# Side-chain requirements of a minibinder against FlgB

A lone tyrosine stands among the leucines, valines and alanines of a largely helical site on the flagellar basal body rod protein FlgB. An 80-residue minibinder against this site was varied by script, each round starting from the best design so far. Every structure and outcome described here was a computed prediction rather than a laboratory measurement.

Target sequence: MIHLDDALGVHPKVVQFRLDRAAVLSSNIANVDTPNYKAMDLKFDAILSGIGNSKDWHIDTAAQFRIPVQRTRDGNTVELENEQARFAKNVMDYHQSLAFLQSKINGIKTAIKGQ

Starting binder: SNFILDKLKKFKDIVNEPLDKAQRKIRRLKKELKENPGDPEKSERIKRELRRAKRRAIIFKMGSEAASVLIESEEAELEQ

The predicted pose of the binder on its target:
């Protein structure tokens, strides 16, 4: 029979990435006034893993420092308006990913019921 | 599902920590402002920091409240 993990694919891992990214972006915003703080972000990279039976998604996340586009003050690289916008977008994407995941779970439940 | 509820609760925890920090800073800055009424330079610095802390608190509170609404909805679905 179909395993639930196989049917959900990479979607649970995308949800986890968005959650982890929310923590990093929250830290950037919380440190807008911290001298010498360097703002960071996360990049998502999904690789279909080939270890052993070779059907697991492997997620590589990498912390990346922001390169400031505008003048920095106090050595702090946080640009508050930009970080707030990125946070808001990531929150929306996170909740969208959760909604997609719930829809897939509901679809599997319906298929099991034979409807 | 329990997975979705778990992720919503973890998101709320992530934003509640910096929210609490910002709220504590707001309280401290309001007290400092009240204690320094006759120093215009210090008062203006404190007001600037207060505005920035309030903006951070608004963003994190919005995230926390949105998560709370979704948690309540998900808990209701799980009760059947």

## Binder position 7 and the second helix

Round 1 introduced p.Lys7Tyr + p.Arg56Gly. In the binder's first helix, Lys7 had touched target Val15 and hydrogen-bonded to Gln16, with a backbone hydrogen bond to target Tyr94. In its second, Arg56 had rested against target Ile29, Ala30 and Val32 and formed a salt bridge with Asp33. Should the pair be adopted, the prediction ran, FlgB would be held about equally tightly, and it was set aside. Tyr7 reached target Val15, Leu19, Leu98 and Leu101, while Gly56 lost the salt bridge, so a gain may have offset a loss.

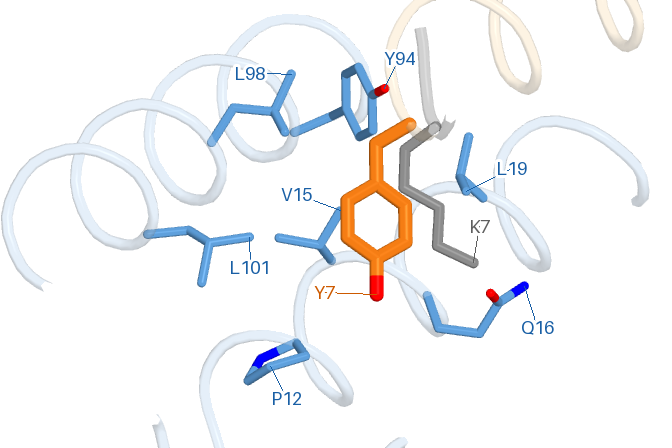
Substitution p.Lys7Tyr, old side chain gray and new orange, with target Pro12, Val15, Gln16, Leu19, Tyr94, Leu98 and Leu101 in blue. Only one of the repeated predictions is pictured each time, with dashes for its possible hydrogen bonds; only those that persist from model to model count as bonds in the text.

Round 2 tested p.Lys7Tyr + p.Phe60Leu, the latter replacing a second-helix ring that lay against target Ser26 and Ile29. Relative to the starting design, the pair weakened the predicted association. No reliable pose emerged to explain why.

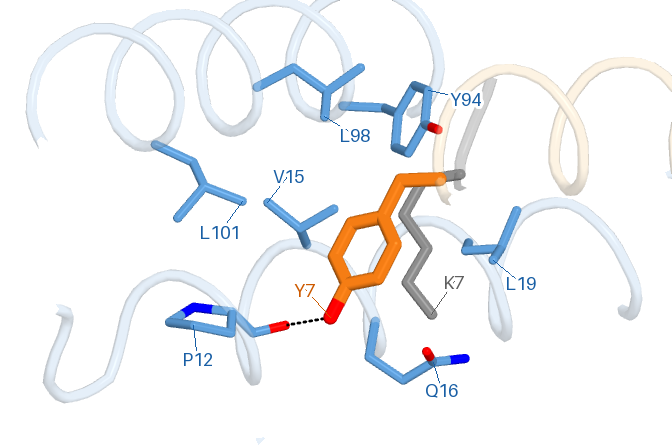
Substitution p.Lys7Tyr near target Val15, Leu19, Tyr94 and Leu98.

Round 3 altered the same contacts with p.Lys7Phe + p.Phe60Leu. This variant was predicted to be affinity-lowering. Its placement was also uncertain, but suspicion fell on the shared Leu60.

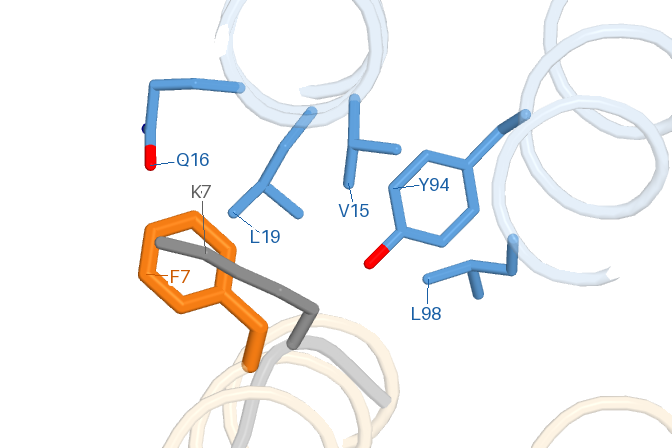
Substitution p.Lys7Phe, overlaid on the earlier pose, near target Val15, Gln16 and Tyr94.

Round 4, p.Asn16Asp + p.Phe60Leu, involved a first-helix asparagine with no steady target contact. Modeling suggested looser binding than in the starting design. The binder again could not be placed reliably, and the recurring loss implied that leucine was a poor replacement for the broad ring of Phe60.

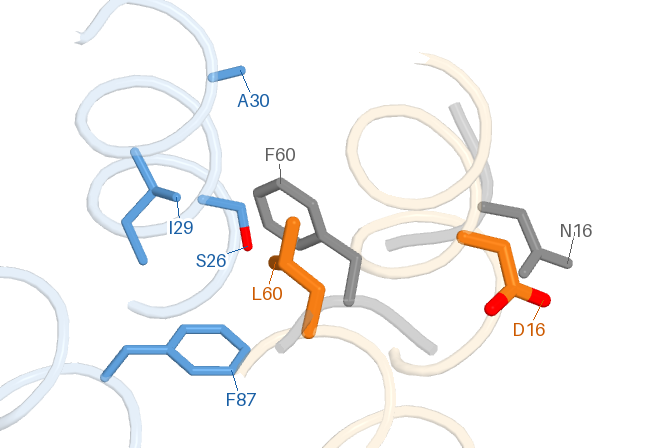
Substitutions p.Asn16Asp + p.Phe60Leu with target Ser26, Ile29, Ala30 and Phe87.

## The surface around target Tyr94 and His95

Round 5, p.Lys7Asn + p.Leu8Tyr, replaced the lysine beside target Gln16 and a leucine touching target Leu98. Were it adopted, FlgB would be expected to be held about as tightly as before, and the starting design was retained. Neither new residue made steady contact and the binder sat differently, so the tie said little about the original interface.

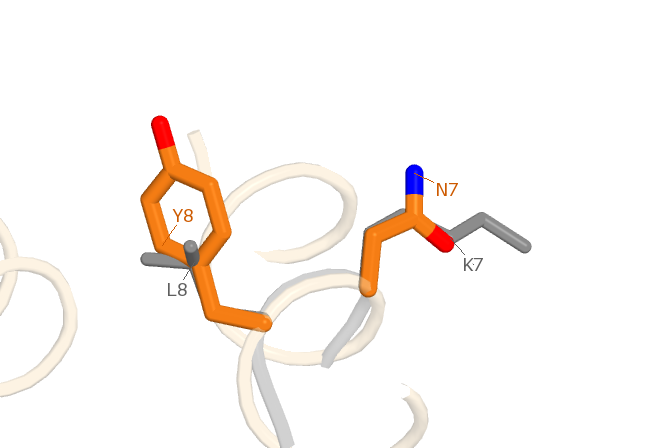
Substitutions p.Lys7Asn + p.Leu8Tyr, with the old binder overlaid on the new pose.

Round 6, p.Leu8Ser + p.Leu70Glu, replaced that same leucine and a second-helix leucine lying against target His95. Relative to the starting design, the pair greatly strengthened the predicted association and became the best design so far. Glu70 hydrogen-bonded to target His95, while Ser8 only grazed target Tyr94 and Leu98. A carboxylate plausibly suited the polar histidine ring better than a hydrocarbon did, although neither substitution was tested alone.

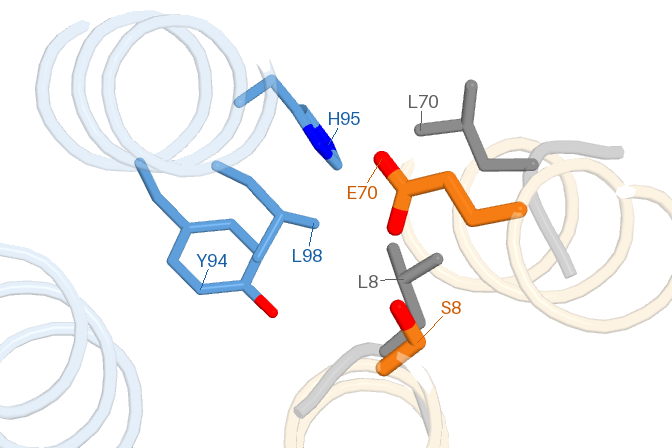
Substitutions p.Leu8Ser + p.Leu70Glu with target Tyr94, His95 and Leu98.

Round 7 applied p.Lys7Tyr + p.Glu49Lys. Binder Lys7 still met target Val15, Gln16 and Tyr94, whereas the second helix's Glu49 had no steady partner. The variant was classed as affinity-preserving in the prediction and was not kept. Tyr7 spread across target Val15, Tyr94, Leu98 and Leu101 and hydrogen-bonded to the Pro12 backbone, perhaps only compensating for the lost bond to Gln16.

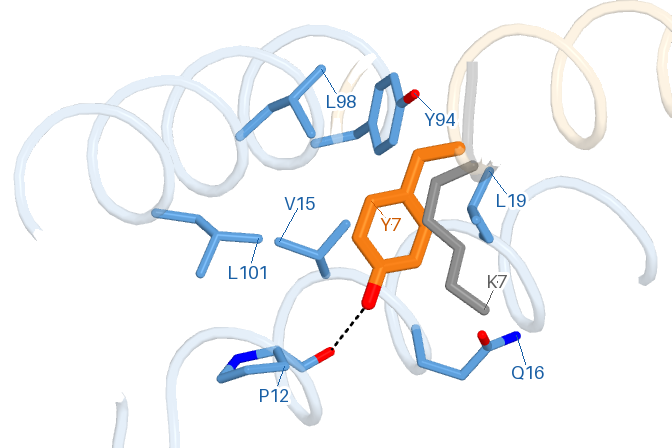
Substitution p.Lys7Tyr among target Pro12, Val15, Tyr94, Leu98 and Leu101.

## The patches around target Phe87 and Leu101

Round 8, p.Ile59Phe + p.Phe60Leu, changed neighbors in the second helix. Ile59 had contacted target Gln84 and Phe87, and Phe60 had met target Ser26, Ile29 and Phe87. The modeled complex suggested much looser binding than in the best design so far. Phe59 lay against target Gln84 and Ala88, and Leu60 kept only target Ile29. Both positions had thus left target Phe87, a possible cause of the decline.

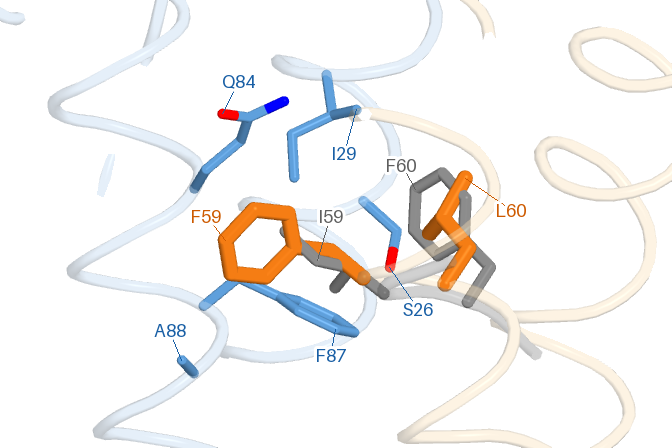
Substitutions p.Ile59Phe + p.Phe60Leu with target Ser26, Ile29, Gln84, Phe87 and Ala88.

Round 9, p.Ile4Glu + p.Phe60Ile, exchanged the same ring along with a first-helix isoleucine nestled against target Leu98, Leu101 and Gln102. Should these be adopted, FlgB was predicted to be held far more weakly. No dependable pose resulted. A charge among leucines could have been costly, as could the loss of aromatic surface.

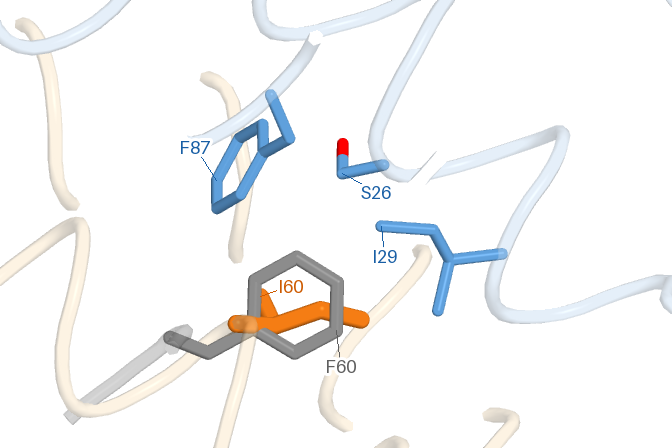
Substitution p.Phe60Ile with target Ser26, Ile29 and Phe87.

Round 10, p.Ile4Tyr + p.Lys10Tyr, altered that isoleucine and a first-helix lysine resting on target Leu19. Relative to the best design so far, the pair sharply weakened the computed association. The geometry was unresolved, so crowding by either ring remained conjecture.

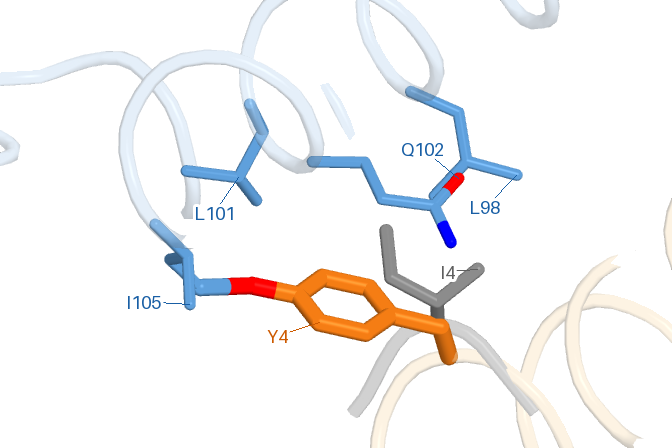
Substitution p.Ile4Tyr with target Leu98, Leu101, Gln102 and Ile105.

Round 11 brought p.Phe3Leu + p.Ile59Phe. Phe3, early in the first helix, had touched target Pro12, Val15 and Leu101, and Ile59 still met target Gln84 and Phe87. The variant was predicted to be affinity-enhancing and was carried forward. Leu3 retained only target Leu101, Phe59 kept both partners, and binder Arg56 regained its salt bridge to target Asp33. Unlike in round 8, Phe59 had Phe60 beside it and reached target Phe87. Aromatic packing may therefore have helped, though Leu3 could also have contributed.

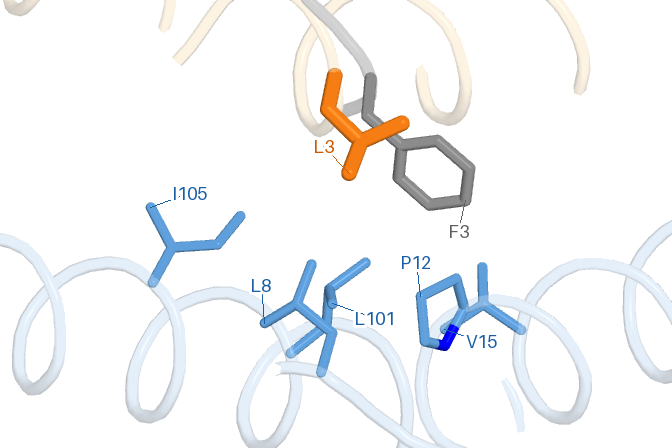
Substitution p.Phe3Leu with target Leu8, Pro12, Val15, Leu101 and Ile105.

Round 12, p.Ile4Val + p.Phe11Val, concerned the first helix. Ile4 by then touched target Leu98, Leu101, Gln102 and Ile105, and Phe11 lay against target Leu19, Val91 and Tyr94. Modeling suggested that the pair greatly loosened binding. No trustworthy pose was obtained, but the valines were perhaps too short to fill these largely nonpolar spaces.

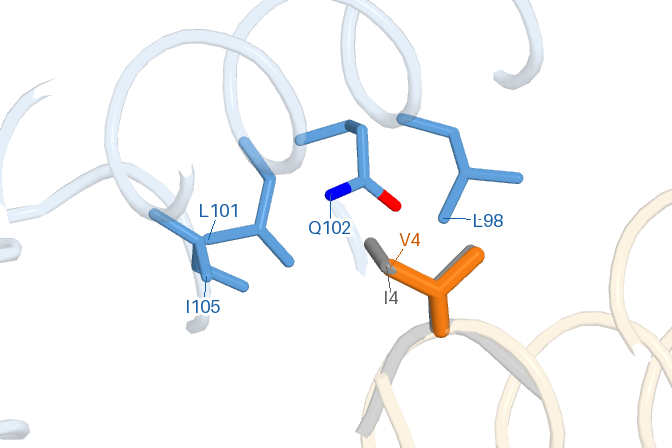
Substitution p.Ile4Val, overlaid on the earlier pose, with target Leu98, Leu101, Gln102 and Ile105.

Round 13, p.Ile4Leu + p.Arg56Asn, replaced the same isoleucine and the arginine spanning target Ile29, Val32 and Asp33. If adopted, it would leave FlgB more weakly held, according to the prediction. Leu4 lost target Leu98 and Ile105, while Asn56 traded the salt bridge for a hydrogen bond to target Gln84. Either the altered branching or the missing charge may have mattered, although round 1 had tolerated losing the arginine alongside Tyr7.

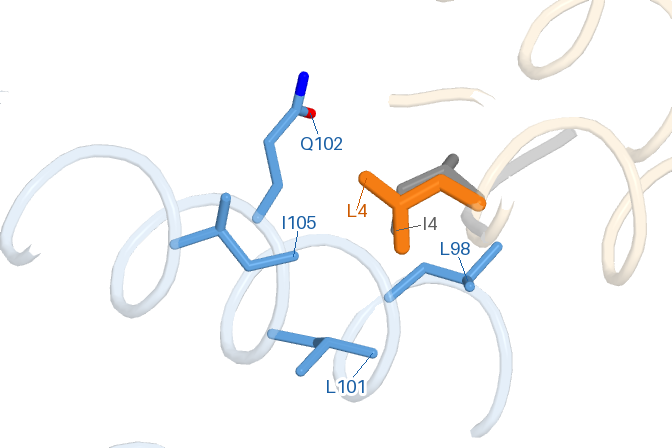
Substitution p.Ile4Leu with target Leu98, Leu101, Gln102 and Ile105.

## The target helix from Pro12 to Ala30

Round 14 introduced p.Lys7Tyr + p.Ser8Gln. Lys7 had added target Leu19 and Leu98 to its original partners, and Ser8 skimmed target Tyr94 and Leu98. Relative to the best design so far, the pair strengthened the predicted association and was kept. Tyr7 hydrogen-bonded to the backbone of target Pro12 and covered Val15, Leu19, Leu98 and Leu101, while binder Lys10 regained target Leu19. Gln8 remained marginal. The contacts pointed to the tyrosine, but its earlier ties suggested that any benefit depended on the surrounding residues, possibly including Gln8.

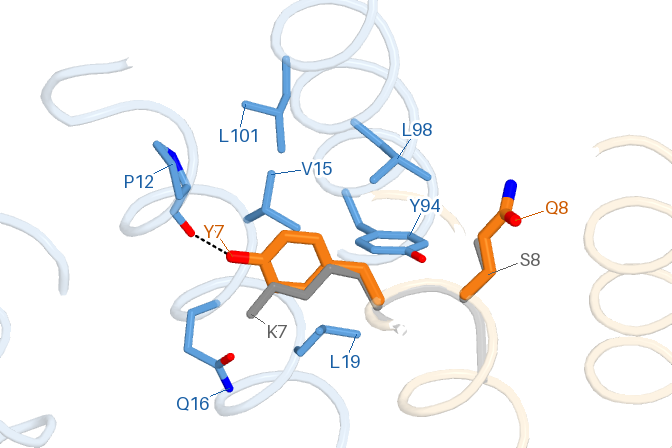
Substitutions p.Lys7Tyr + p.Ser8Gln near target Pro12, Val15, Leu19, Tyr94, Leu98 and Leu101.

Round 15, p.Lys21Gln + p.Phe60Leu, changed a first-helix lysine without steady contacts and the ring against target Ser26 and Ile29. The variant was predicted to be strongly affinity-lowering. Gln21 brushed target Ala30, Leu60 made no lasting contact, and the salt bridge from binder Arg56 disappeared. Removing the ring may have unsettled this part of the second helix.

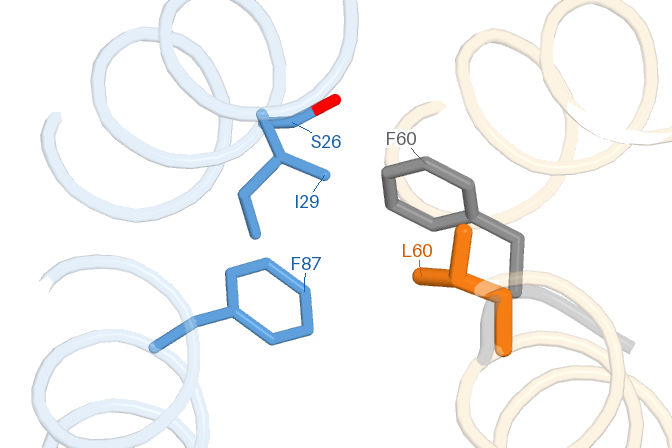
Substitution p.Phe60Leu with target Ser26, Ile29 and Phe87.

Round 16, p.Lys21Gln + p.Glu49Lys, changed two binder residues lacking steady partners. The modeled complex suggested essentially unchanged binding, and the pair was not kept. Gln21 scarcely reached target Ala30, and Lys49 only grazed target Asp33. This tolerance of Gln21 further implicated Leu60 in the preceding loss.

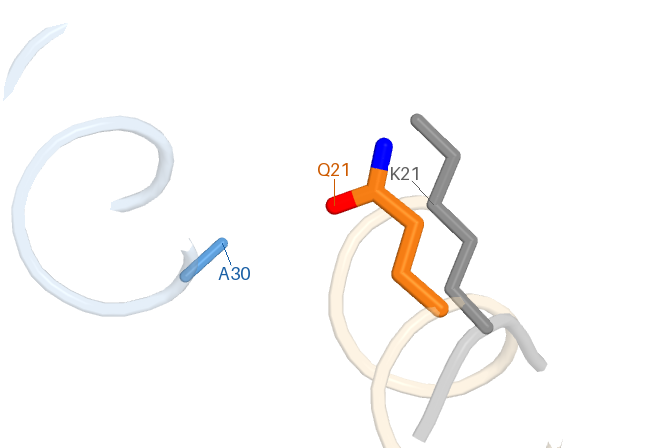
Substitution p.Lys21Gln with target Ala30.

## The interface as a whole

The best design overall came from round 14 and differed from the start by p.Phe3Leu + p.Lys7Tyr + p.Leu8Gln + p.Ile59Phe + p.Leu70Glu. Its predicted binding was far stronger, and its interface was modeled with confidence.

Final binder: SNLILDYQKKFKDIVNEPLDKAQRKIRRLKKELKENPGDPEKSERIKRELRRAKRRAIFFKMGSEAASVEIESEEAELEQ

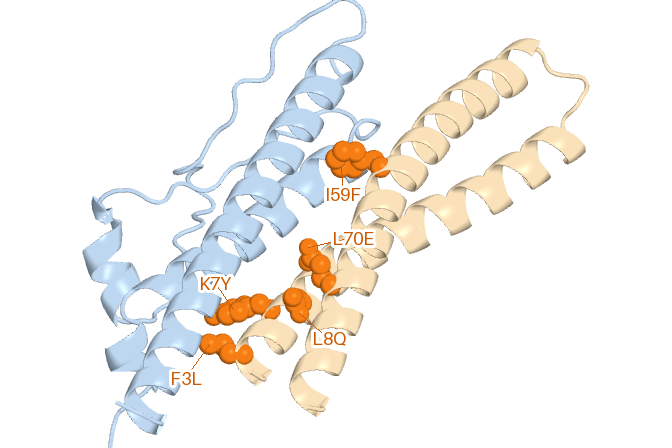
The final complex, with FlgB pale blue, the binder pale orange and side chains differing from the start as orange spheres.

The predictions favored a largely nonpolar face on the binder's first helix. Leu3 and Ile4 met the patch around target Leu101, Tyr7 joined ring packing to a hydrogen bond with the target backbone, and Phe11 and Ile14 flanked target Leu19. On the second helix, they favored aromatic rings at positions 59 and 60, against target Phe87 and Ile29, and a hydrogen-bonding glutamate at position 70 facing target His95. Binder Arg52 and Arg56 supplied positive charge to target Asp33.

The predictions argued most clearly against replacing binder Phe60 or Ile4, even conservatively, since every variant that did so fared worse. Shortening Phe11 was also suspect, while substitutions at the peripheral positions 21 and 49 offered no evident gain. Because substitutions always came in pairs, each single-position preference remained an inference.